User: What surface does this nanobody cover on its target, a MAE-28990/MAE-18760-like HEPN domain-containing protein from Enterobacterales?

Target: MDRAQQLIVFQSQTKNVKELDRAWRIAKISLNLALKNDRDTEARIHTKTLSLIYSAWTEALFSKLIHTPYGFELSEIEDIKKIKGMEAKWRRCLKLAKAKVLSAPTFNSVQLSSAEIYIKKLIIDYVKTPSTLRNRIAHGQWVVAFQGDSVTDISSDLTLAIEELNVVALDNLKMGFKGLADIIEAMIESPNNAFVKDYTKVESDLKSNLSRRSGYTLVGHIQSLKEKYAYRLLKPTRLANCICAIQDDG

Starting nanobody: QVQLVESGGGLVQAGGSLRLSCAASGSIDGILLMGWYRQAPGKQRELVAAISRFFGPRYADSVKGRFTISRDNAKNTVYLQMNSLKPGDTAVYYCNLLRPEEKTFTPYWGQGTQVTVSS

Here is the predicted structure of the unmutated complex.
């Protein structure tokens, strides 16, 4: 691969990420409508569809990231691509990104140490742990999950996790994965400028956002959707012309 | 690699309460879920309750409204509050932890704690 090919891949995967972001937003509208209307079967199916869009989005985003102009060297991109397993690829990205920051004229050793610890946690939480559920769903295990690569032994624990997967969990996964990618991008593209200047605030903001969402539940999400609907029925009807007065006379 | 230590079992009269605890230690990064199973003599092990960061608590139908699962992430400990106990709740209760590995997952089990509910 040469630098012209790298740029083509980066631009192409940028287009794919944009389309997958659009697909995500559209699929969520259908899912939220099903949740609001207590259509459990539709909601379960839309959740798996959203999970597949998420999985494709993570692959396109990762490919875009490693091909970022002024980021990794061509030999580093090839080395990352040869590694088997997404978690191992991300750990290699961290190692190489750390080396770029260490080589920068203005690196901050405390900041880099903090970033490495936090990135390792993000890889565990947003790459390693979700990959098992993602792989099961991509291979058609939407209702019953099996242990390992064998389809002879049912896993009741994975089956439960697949049954309970929901839009709130998927939103949290997307936020965490994007945050991980953004940090690595800053380290490789701007190790002695944007990373040095902004990382402490980026870490703090990401932690705060993820912490705030950790208390948000599917039950709370559904209640919020139903409350917005009830509010719109009352408010638009009561404010629109004489229609509000007619309805209130009933 | 992963150690699970249950506590809080015992003998209790019907209508009584117990609180089970399970502390996890060792290589516990990346936990998908933690939970409680039970096995009565001559019966298969069955799910009682589970909790993960991806979903809230889940309960077997036979314990809904009576049992409450919770997790203390700082202590890596899961609790099962068991209220309104019935003789049919008599079983060995096992703590369970599911940890994803590269190509598979590994369930880890505690040694179990006996719960006996007398009439």
């Amino acid at each position: 691969m040469d630098r012209a090919q790298q740029l083509i891949v980066f631009q192409s995967q940028t287009k794919n990420v944009k389309e997958l972001d659009r697909a995500w937003r559209i699929a969520k509208i259908s899912l939220n409508l099903a949740l609001k209307n207590d259509r459990d079967t539709e909601a379960r199916i839309h959740t798996k569809t959203l999970s597949l869009i998420y999985s494709a989005w993570t692959e396109a985003l990762f490919s875009k990231l490693i091909h970022t102009p002024y980021g990794f060297e061509l030999s580093e991109i090839e080395d990352i691509k040869k590694i088997k397993g997404m978690e191992a690829k991300w750990r290699r990205c961290l190692k190489l990104a750390k080396a770029k920051v260490l080589s920068a004229p203005t690196f901050n050793s405390v900041q880099l140490s903090s970033a490495e610890i936090y990135i390792k946690k993000l890889i565990i939480d947003y790459v390693k742990t979700p990959s098992t559920l993602r792989n099961r769903i991509a291979h058609g295990q939407w209702v019953v999950a099996f242990q390992g690569d064998s389809v002879t032994d049912i896993s009741s624990d994975l089956t439960l996790a697949i049954e309970e997967l929901n839009v709130v969990a998927l939103d949290n996964l997307k936020m965490g994965f994007k945050g991980l990618a953004d940090i690595i991008e800053a380290m490789i593209e701007s190790p002695n400028n944007a990373f040095v200047k902004d990382y402490t605030k980026v870490e703090s903001d990401l932690k705060s956002n993820l912490s705030r969402r950790s208390g948000y539940t599917l039950v709370g999400h559904i209640q919020s959707l139903k409350e917005k609907y009830a509010y719109r029925l009352l408010k638009p009807t009561r404010l629109a012309n004489c229609i509000c007065a007619i309805q209130d006379d009933g | 690699q992963v150690q699970l230590v249950e506590s809080g079992g015992g003998l209790v009269q019907a209508g009584g309460s117990l609180r089970l605890s399970c502390a996890a230690s060792g290589s516990i990064d990346g936990i998908l879920l933690m939970g409680w199973y039970r096995q009565a003599p001559g019966k298969q092990r069955e799910l009682v309750a589970a909790i993960s960061r991806f979903f809230g608590p889940r309960y077997a139908d036979s314990v809904k409204g009576r049992f409450t699962i919770s997790r203390d992430n700082a202590k890596n400990t899961v609790y099962l509050q068991m209220n309104s106990l019935k003789p049919g709740d008599t079983a060995v209760y096992y703590c369970n932890l599911l940890r994803p590995e590269e190509k598979t997952f590994t369930p880890y089990w505690g040694q179990g704690t006996q719960v006996t509910v007398s009439s």

Expert: The site is mostly helical, with some adjoining loops. Every structure and binding effect here is predicted, and none is measured. Numbering runs sequentially along each chain, without an antibody scheme.

User: Each variant edits the running best, initially the starting nanobody, which has no reliable pose. Predict which way I31H, in CDR1, shifts affinity.

Expert: Downward; affinity likely drops. The histidine variant cannot be placed reliably either, so no contacts explain why.

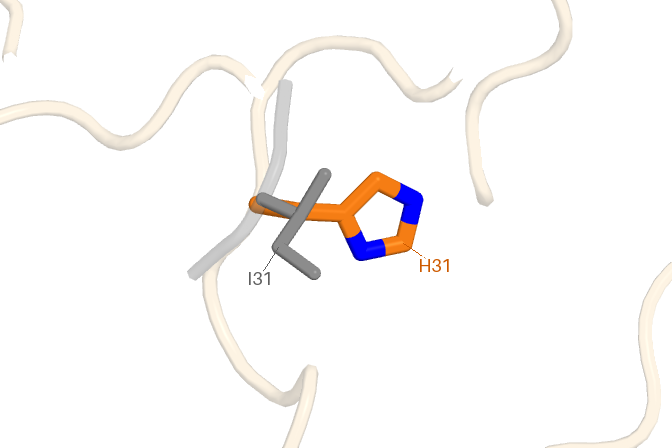
I31H, with the old side chain gray and the new one orange; target residues, blue in these close-ups, are too distant to appear. The close-ups each come from a single predicted structure, whose polar contacts are dashed; the text goes by what most predictions agree on, which may be fewer bonds.

User: F105, in CDR3, has no known partners. Does F105R undermine the running best?

Expert: Yes, predicted binding weakens. Arginine replaces an aromatic ring with a flexible positive charge, but the pose stays too uncertain to suggest a cause.

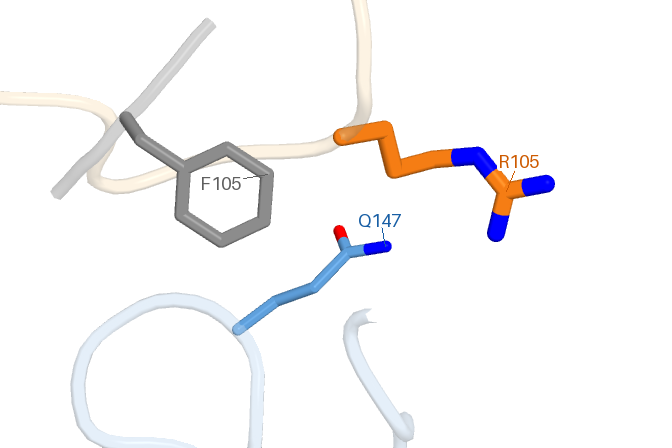
F105R and target Q147, with the old binder superimposed on the new pose.

User: I'd welcome your opinion on whether E101R, at another unplaced CDR3 position, pushes affinity up or down.

Expert: Down, by prediction. Reversing the charge yields no dependable pose, so the starting design stays.

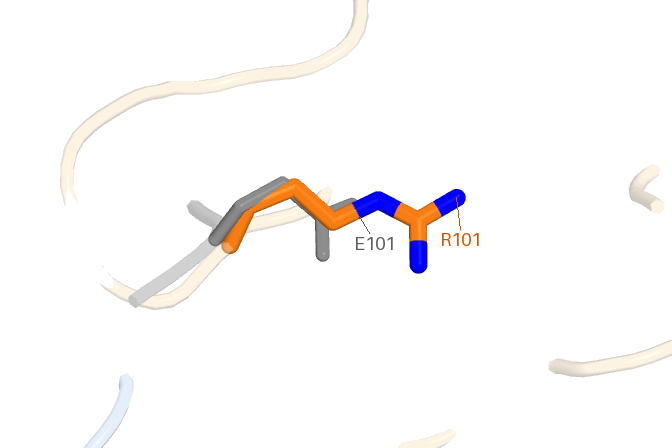
E101R, with no target residue near enough to draw.

User: What is the expected binding outcome of F55G, in CDR2, where the ring's contacts are also unknown?

Expert: Probably improved binding, and the edit is kept. A credible pose appears, with the glycine grazing target E164. Perhaps the ring was in the way, or glycine lets the loop bend more comfortably.

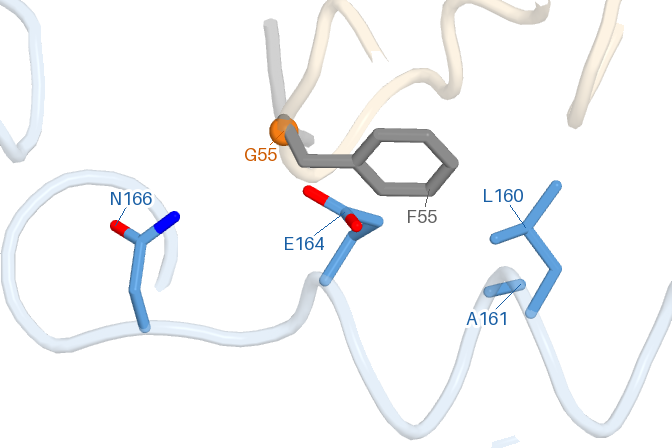
F55G with target L160, A161, E164 and N166.

User: In this pose, binder F105 rests against target T132 and L158. Briefly: F105P and binding?

Expert: The edit greatly improves predicted binding and is carried forward. Proline keeps the L158 contact, while binder L32 picks up T132. Binder D29 gains a backbone hydrogen bond to target K128, though contacts with target D125, T129 and A161 are lost elsewhere. Proline restricts the backbone, so it may hold CDR3 in a suitable shape.

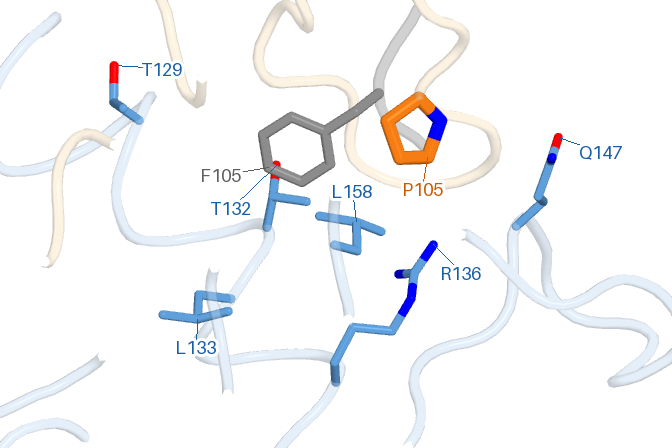
F105P with target T132, R136, Q147 and L158.

User: Starting from that proline against target L158, predict how P105V shifts affinity.

Expert: Downward; affinity likely drops sharply. Valine makes a backbone hydrogen bond to target Q147 but leaves L158, and binder D29 loses its bonds to target K128. Since valine is similarly small and nonpolar, proline's constraint seems to be what matters.

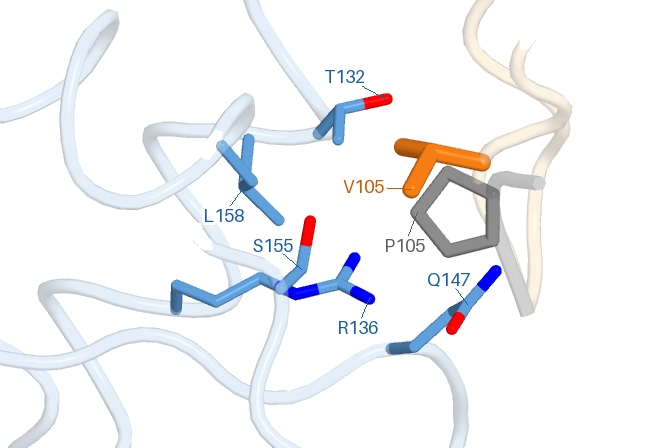
P105V with target T132, Q147 and L158.

User: Binder F54, in CDR2, nestles against target P130, L133, L165 and L173. Does F54W undermine what the running best does well?

Expert: Yes, the prediction is weaker binding. Tryptophan keeps those partners, reaches target T129, E164 and A169, and makes a backbone hydrogen bond to N166. The extra contacts don't explain the decline, though the larger ring may strain the fit in this hydrophobic patch.

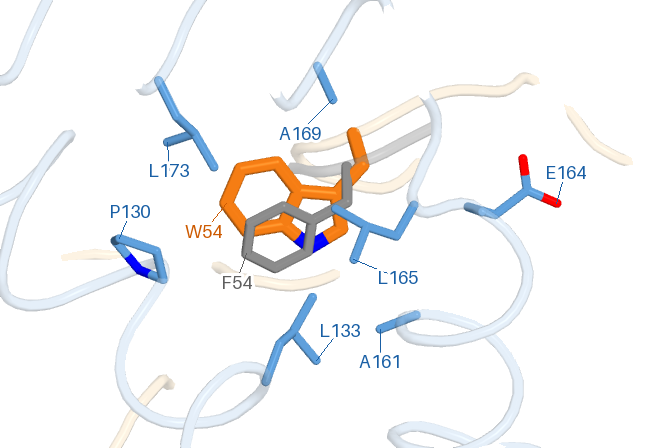
F54W with target P130, L133, L165 and L173.

User: Binder P107, in CDR3, only brushes target D157. In your opinion, does P107L push affinity up or down?

Expert: Up, as modelled, so it joins the running best. Leucine also just brushes D157, and the changes lie elsewhere. Binder L33 meets target A161, the backbones of binder F54 and target N166 hydrogen-bond, and binder G30 bonds to target T129. Binder D29 loses its bonds to target K128, but also its repulsive approach to target E87. The benefit is probably indirect, from the nanobody settling differently.

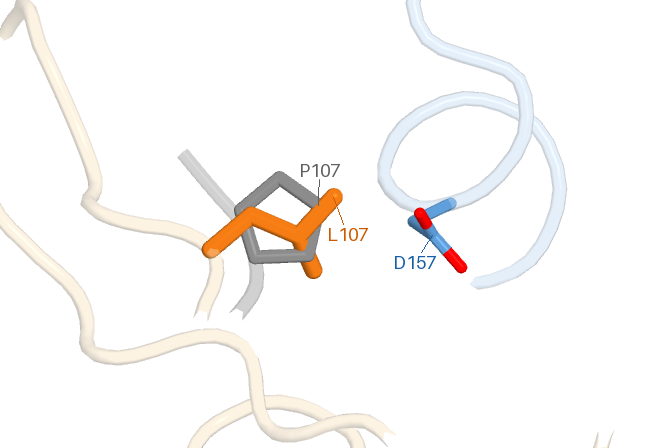
P107L beside target D157.

User: Binder G30, in CDR1, now has that backbone hydrogen bond to target T129. What binding outcome is expected of G30A?

Expert: Probably stronger binding, and the edit stays. Alanine trades that bond for contact with target K128. The lysine regains its salt bridge to binder D29, while losing one to binder E101 and lying near the like-charged binder R99. The methyl group may lean on the lysine's hydrocarbon stem and steady the loop.

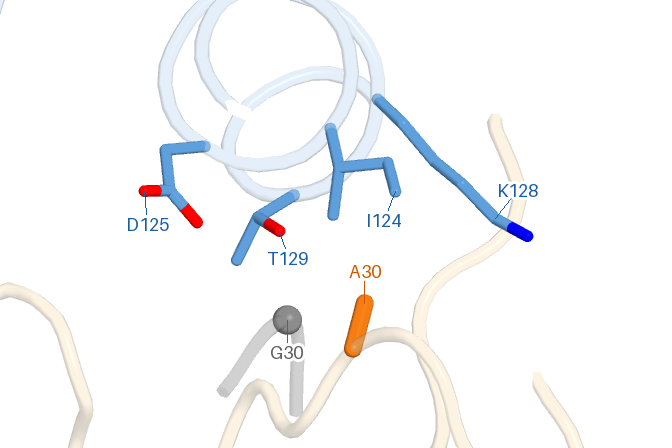
G30A with target I124, D125, K128 and T129.

User: Binder F54 now covers target T129, P130, L133, A169 and L173. Briefly: F54P and binding?

Expert: It badly impairs predicted binding. The nanobody moves, leaving the proline skimming target Q223, and binder L32, L33 and R53 lose contacts with target L133, A161 and T129, respectively. Proline probably cannot fill the hydrophobic patch and may distort CDR2.

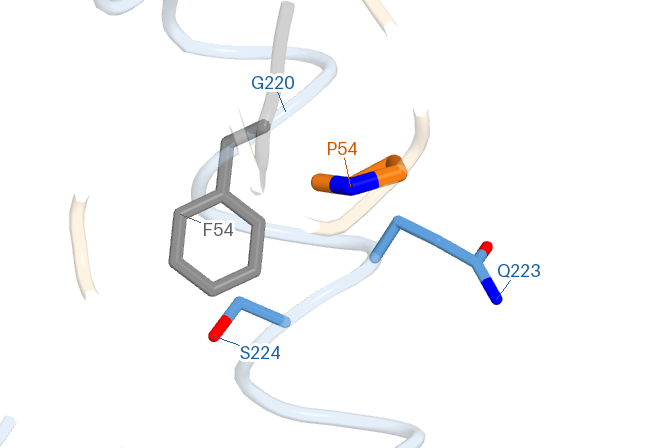
F54P with target G220, Q223 and S224, the old binder superimposed on the new pose.

User: Binder S52, in CDR2, makes slight contact with target A161. Predict the direction of affinity with S52L.

Expert: Neither direction; affinity is likely about unchanged, and serine stays. Leucine lies against target L160, A161 and E164, but binder L33 loses A161, so one contact may simply replace another.

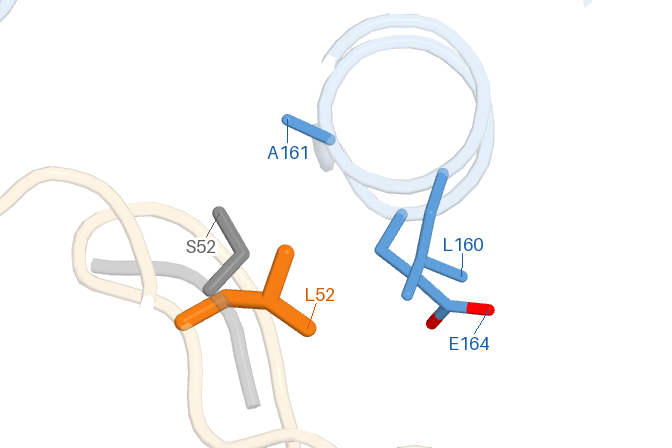
S52L with target L160, A161 and E164.

User: Binder E101 has a backbone hydrogen bond to target T132. Does E101I undermine the running best?

Expert: Yes, it lowers predicted affinity. The backbone bond survives, while binder L32 gives up T132 and gains target A161. The contacts offer no clear cause. With both arginine and isoleucine faring worse, an acid may suit the surroundings, which include target K128 and R136.

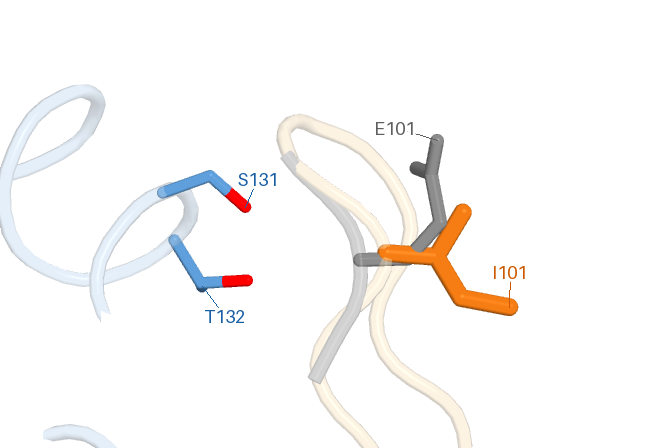
E101I with target S131 and T132.

User: Binder L98, in CDR3, sits against target D157 and L158. Would you say L98D pushes affinity up or down?

Expert: Far down, in the prediction, and no reliable pose remains. Aspartate would remove hydrophobic contact with L158 and put a negative charge beside D157, a plausible double penalty.

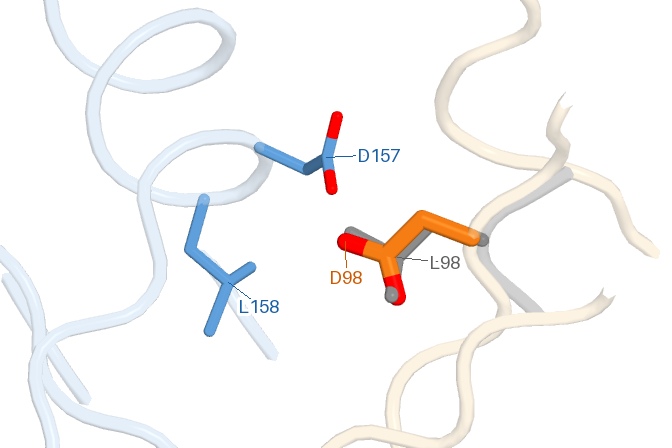
L98D with target D157 and L158, the variant superimposed on the earlier pose.

User: What is the expected binding outcome of F54L, with the phenylalanine still on its patch around target L133?

Expert: Probably little change, so phenylalanine is retained. Leucine holds target P130, L133 and L173 without reaching T129 or A169, and binder L32 and L33 lose target T132 and A161. Considering tryptophan and proline too, the patch seems to want a medium-to-large hydrophobic side chain, aromatic or not.

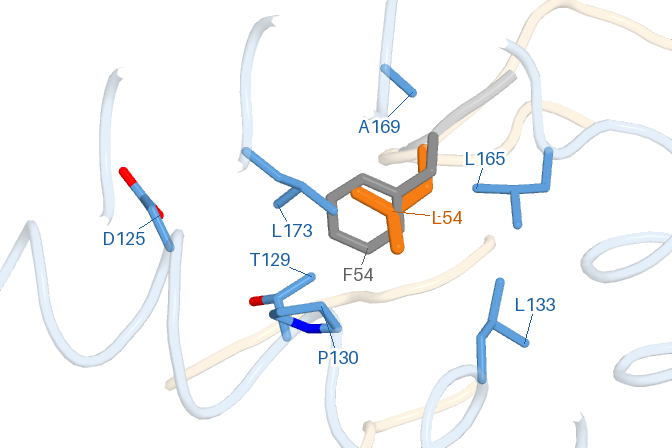
F54L with target P130, L133, A169 and L173.

User: Binder D29, in CDR1, touches target K128 and forms a salt bridge with it. Briefly: D29E and binding?

Expert: No appreciable effect is predicted, and aspartate stays. Glutamate keeps that bridge, adds one to target R91 and touches I124, but also approaches the acidic target E87. Attraction and repulsion may cancel.

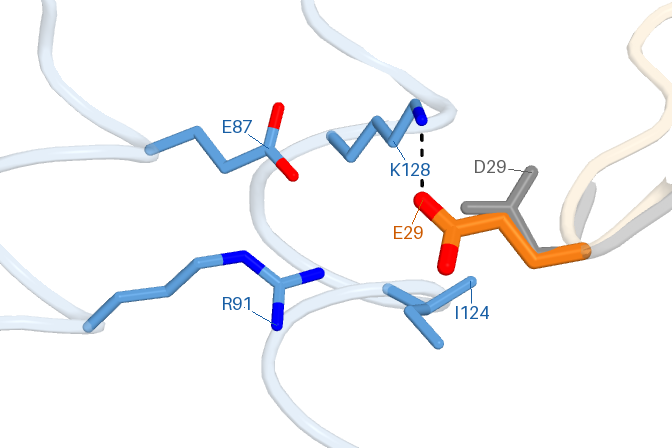
D29E with target E87, R91, I124 and K128.

User: Which design is best overall?

Expert: The one carrying F55G, F105P, P107L and G30A. It has a confidently modelled interface and is predicted to bind far better than the start.

Final nanobody: QVQLVESGGGLVQAGGSLRLSCAASGSIDAILLMGWYRQAPGKQRELVAAISRFGGPRYADSVKGRFTISRDNAKNTVYLQMNSLKPGDTAVYYCNLLRPEEKTPTLYWGQGTQVTVSS

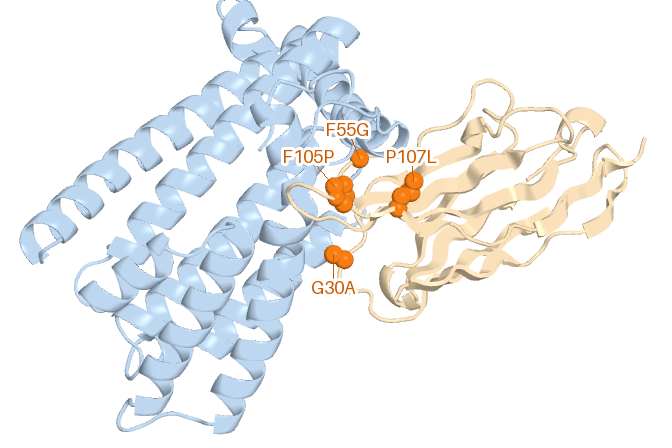
The final complex, with the target pale blue, the binder pale orange and the side chains that differ from the start as orange spheres.

User: What does this target want from a binder?

Expert: The predictions favor hydrophobic cover in two places: phenylalanine or leucine at binder position 54, against target P130, L133 and L173, and leucine at binder 98, against target D157 and L158. Binder Y37 and N96 hydrogen-bond to D157, and binder L33, L47, A50 and R58 surround target L160, though no variant tests them.

Near target K128, the predictions favor alanine at binder 30 and accept either acid at 29. They also favor glycine at 55, glutamate at 101, proline at 105 and leucine at 107, with 55, 105 and 107 probably acting through loop shape or seating.

They disfavor an acid at binder 98, tryptophan or proline at 54, and replacing the proline at 105 with valine or the glutamate at 101 with arginine or isoleucine. Extra contacts alone, as at 52 and 54, need not improve predicted binding.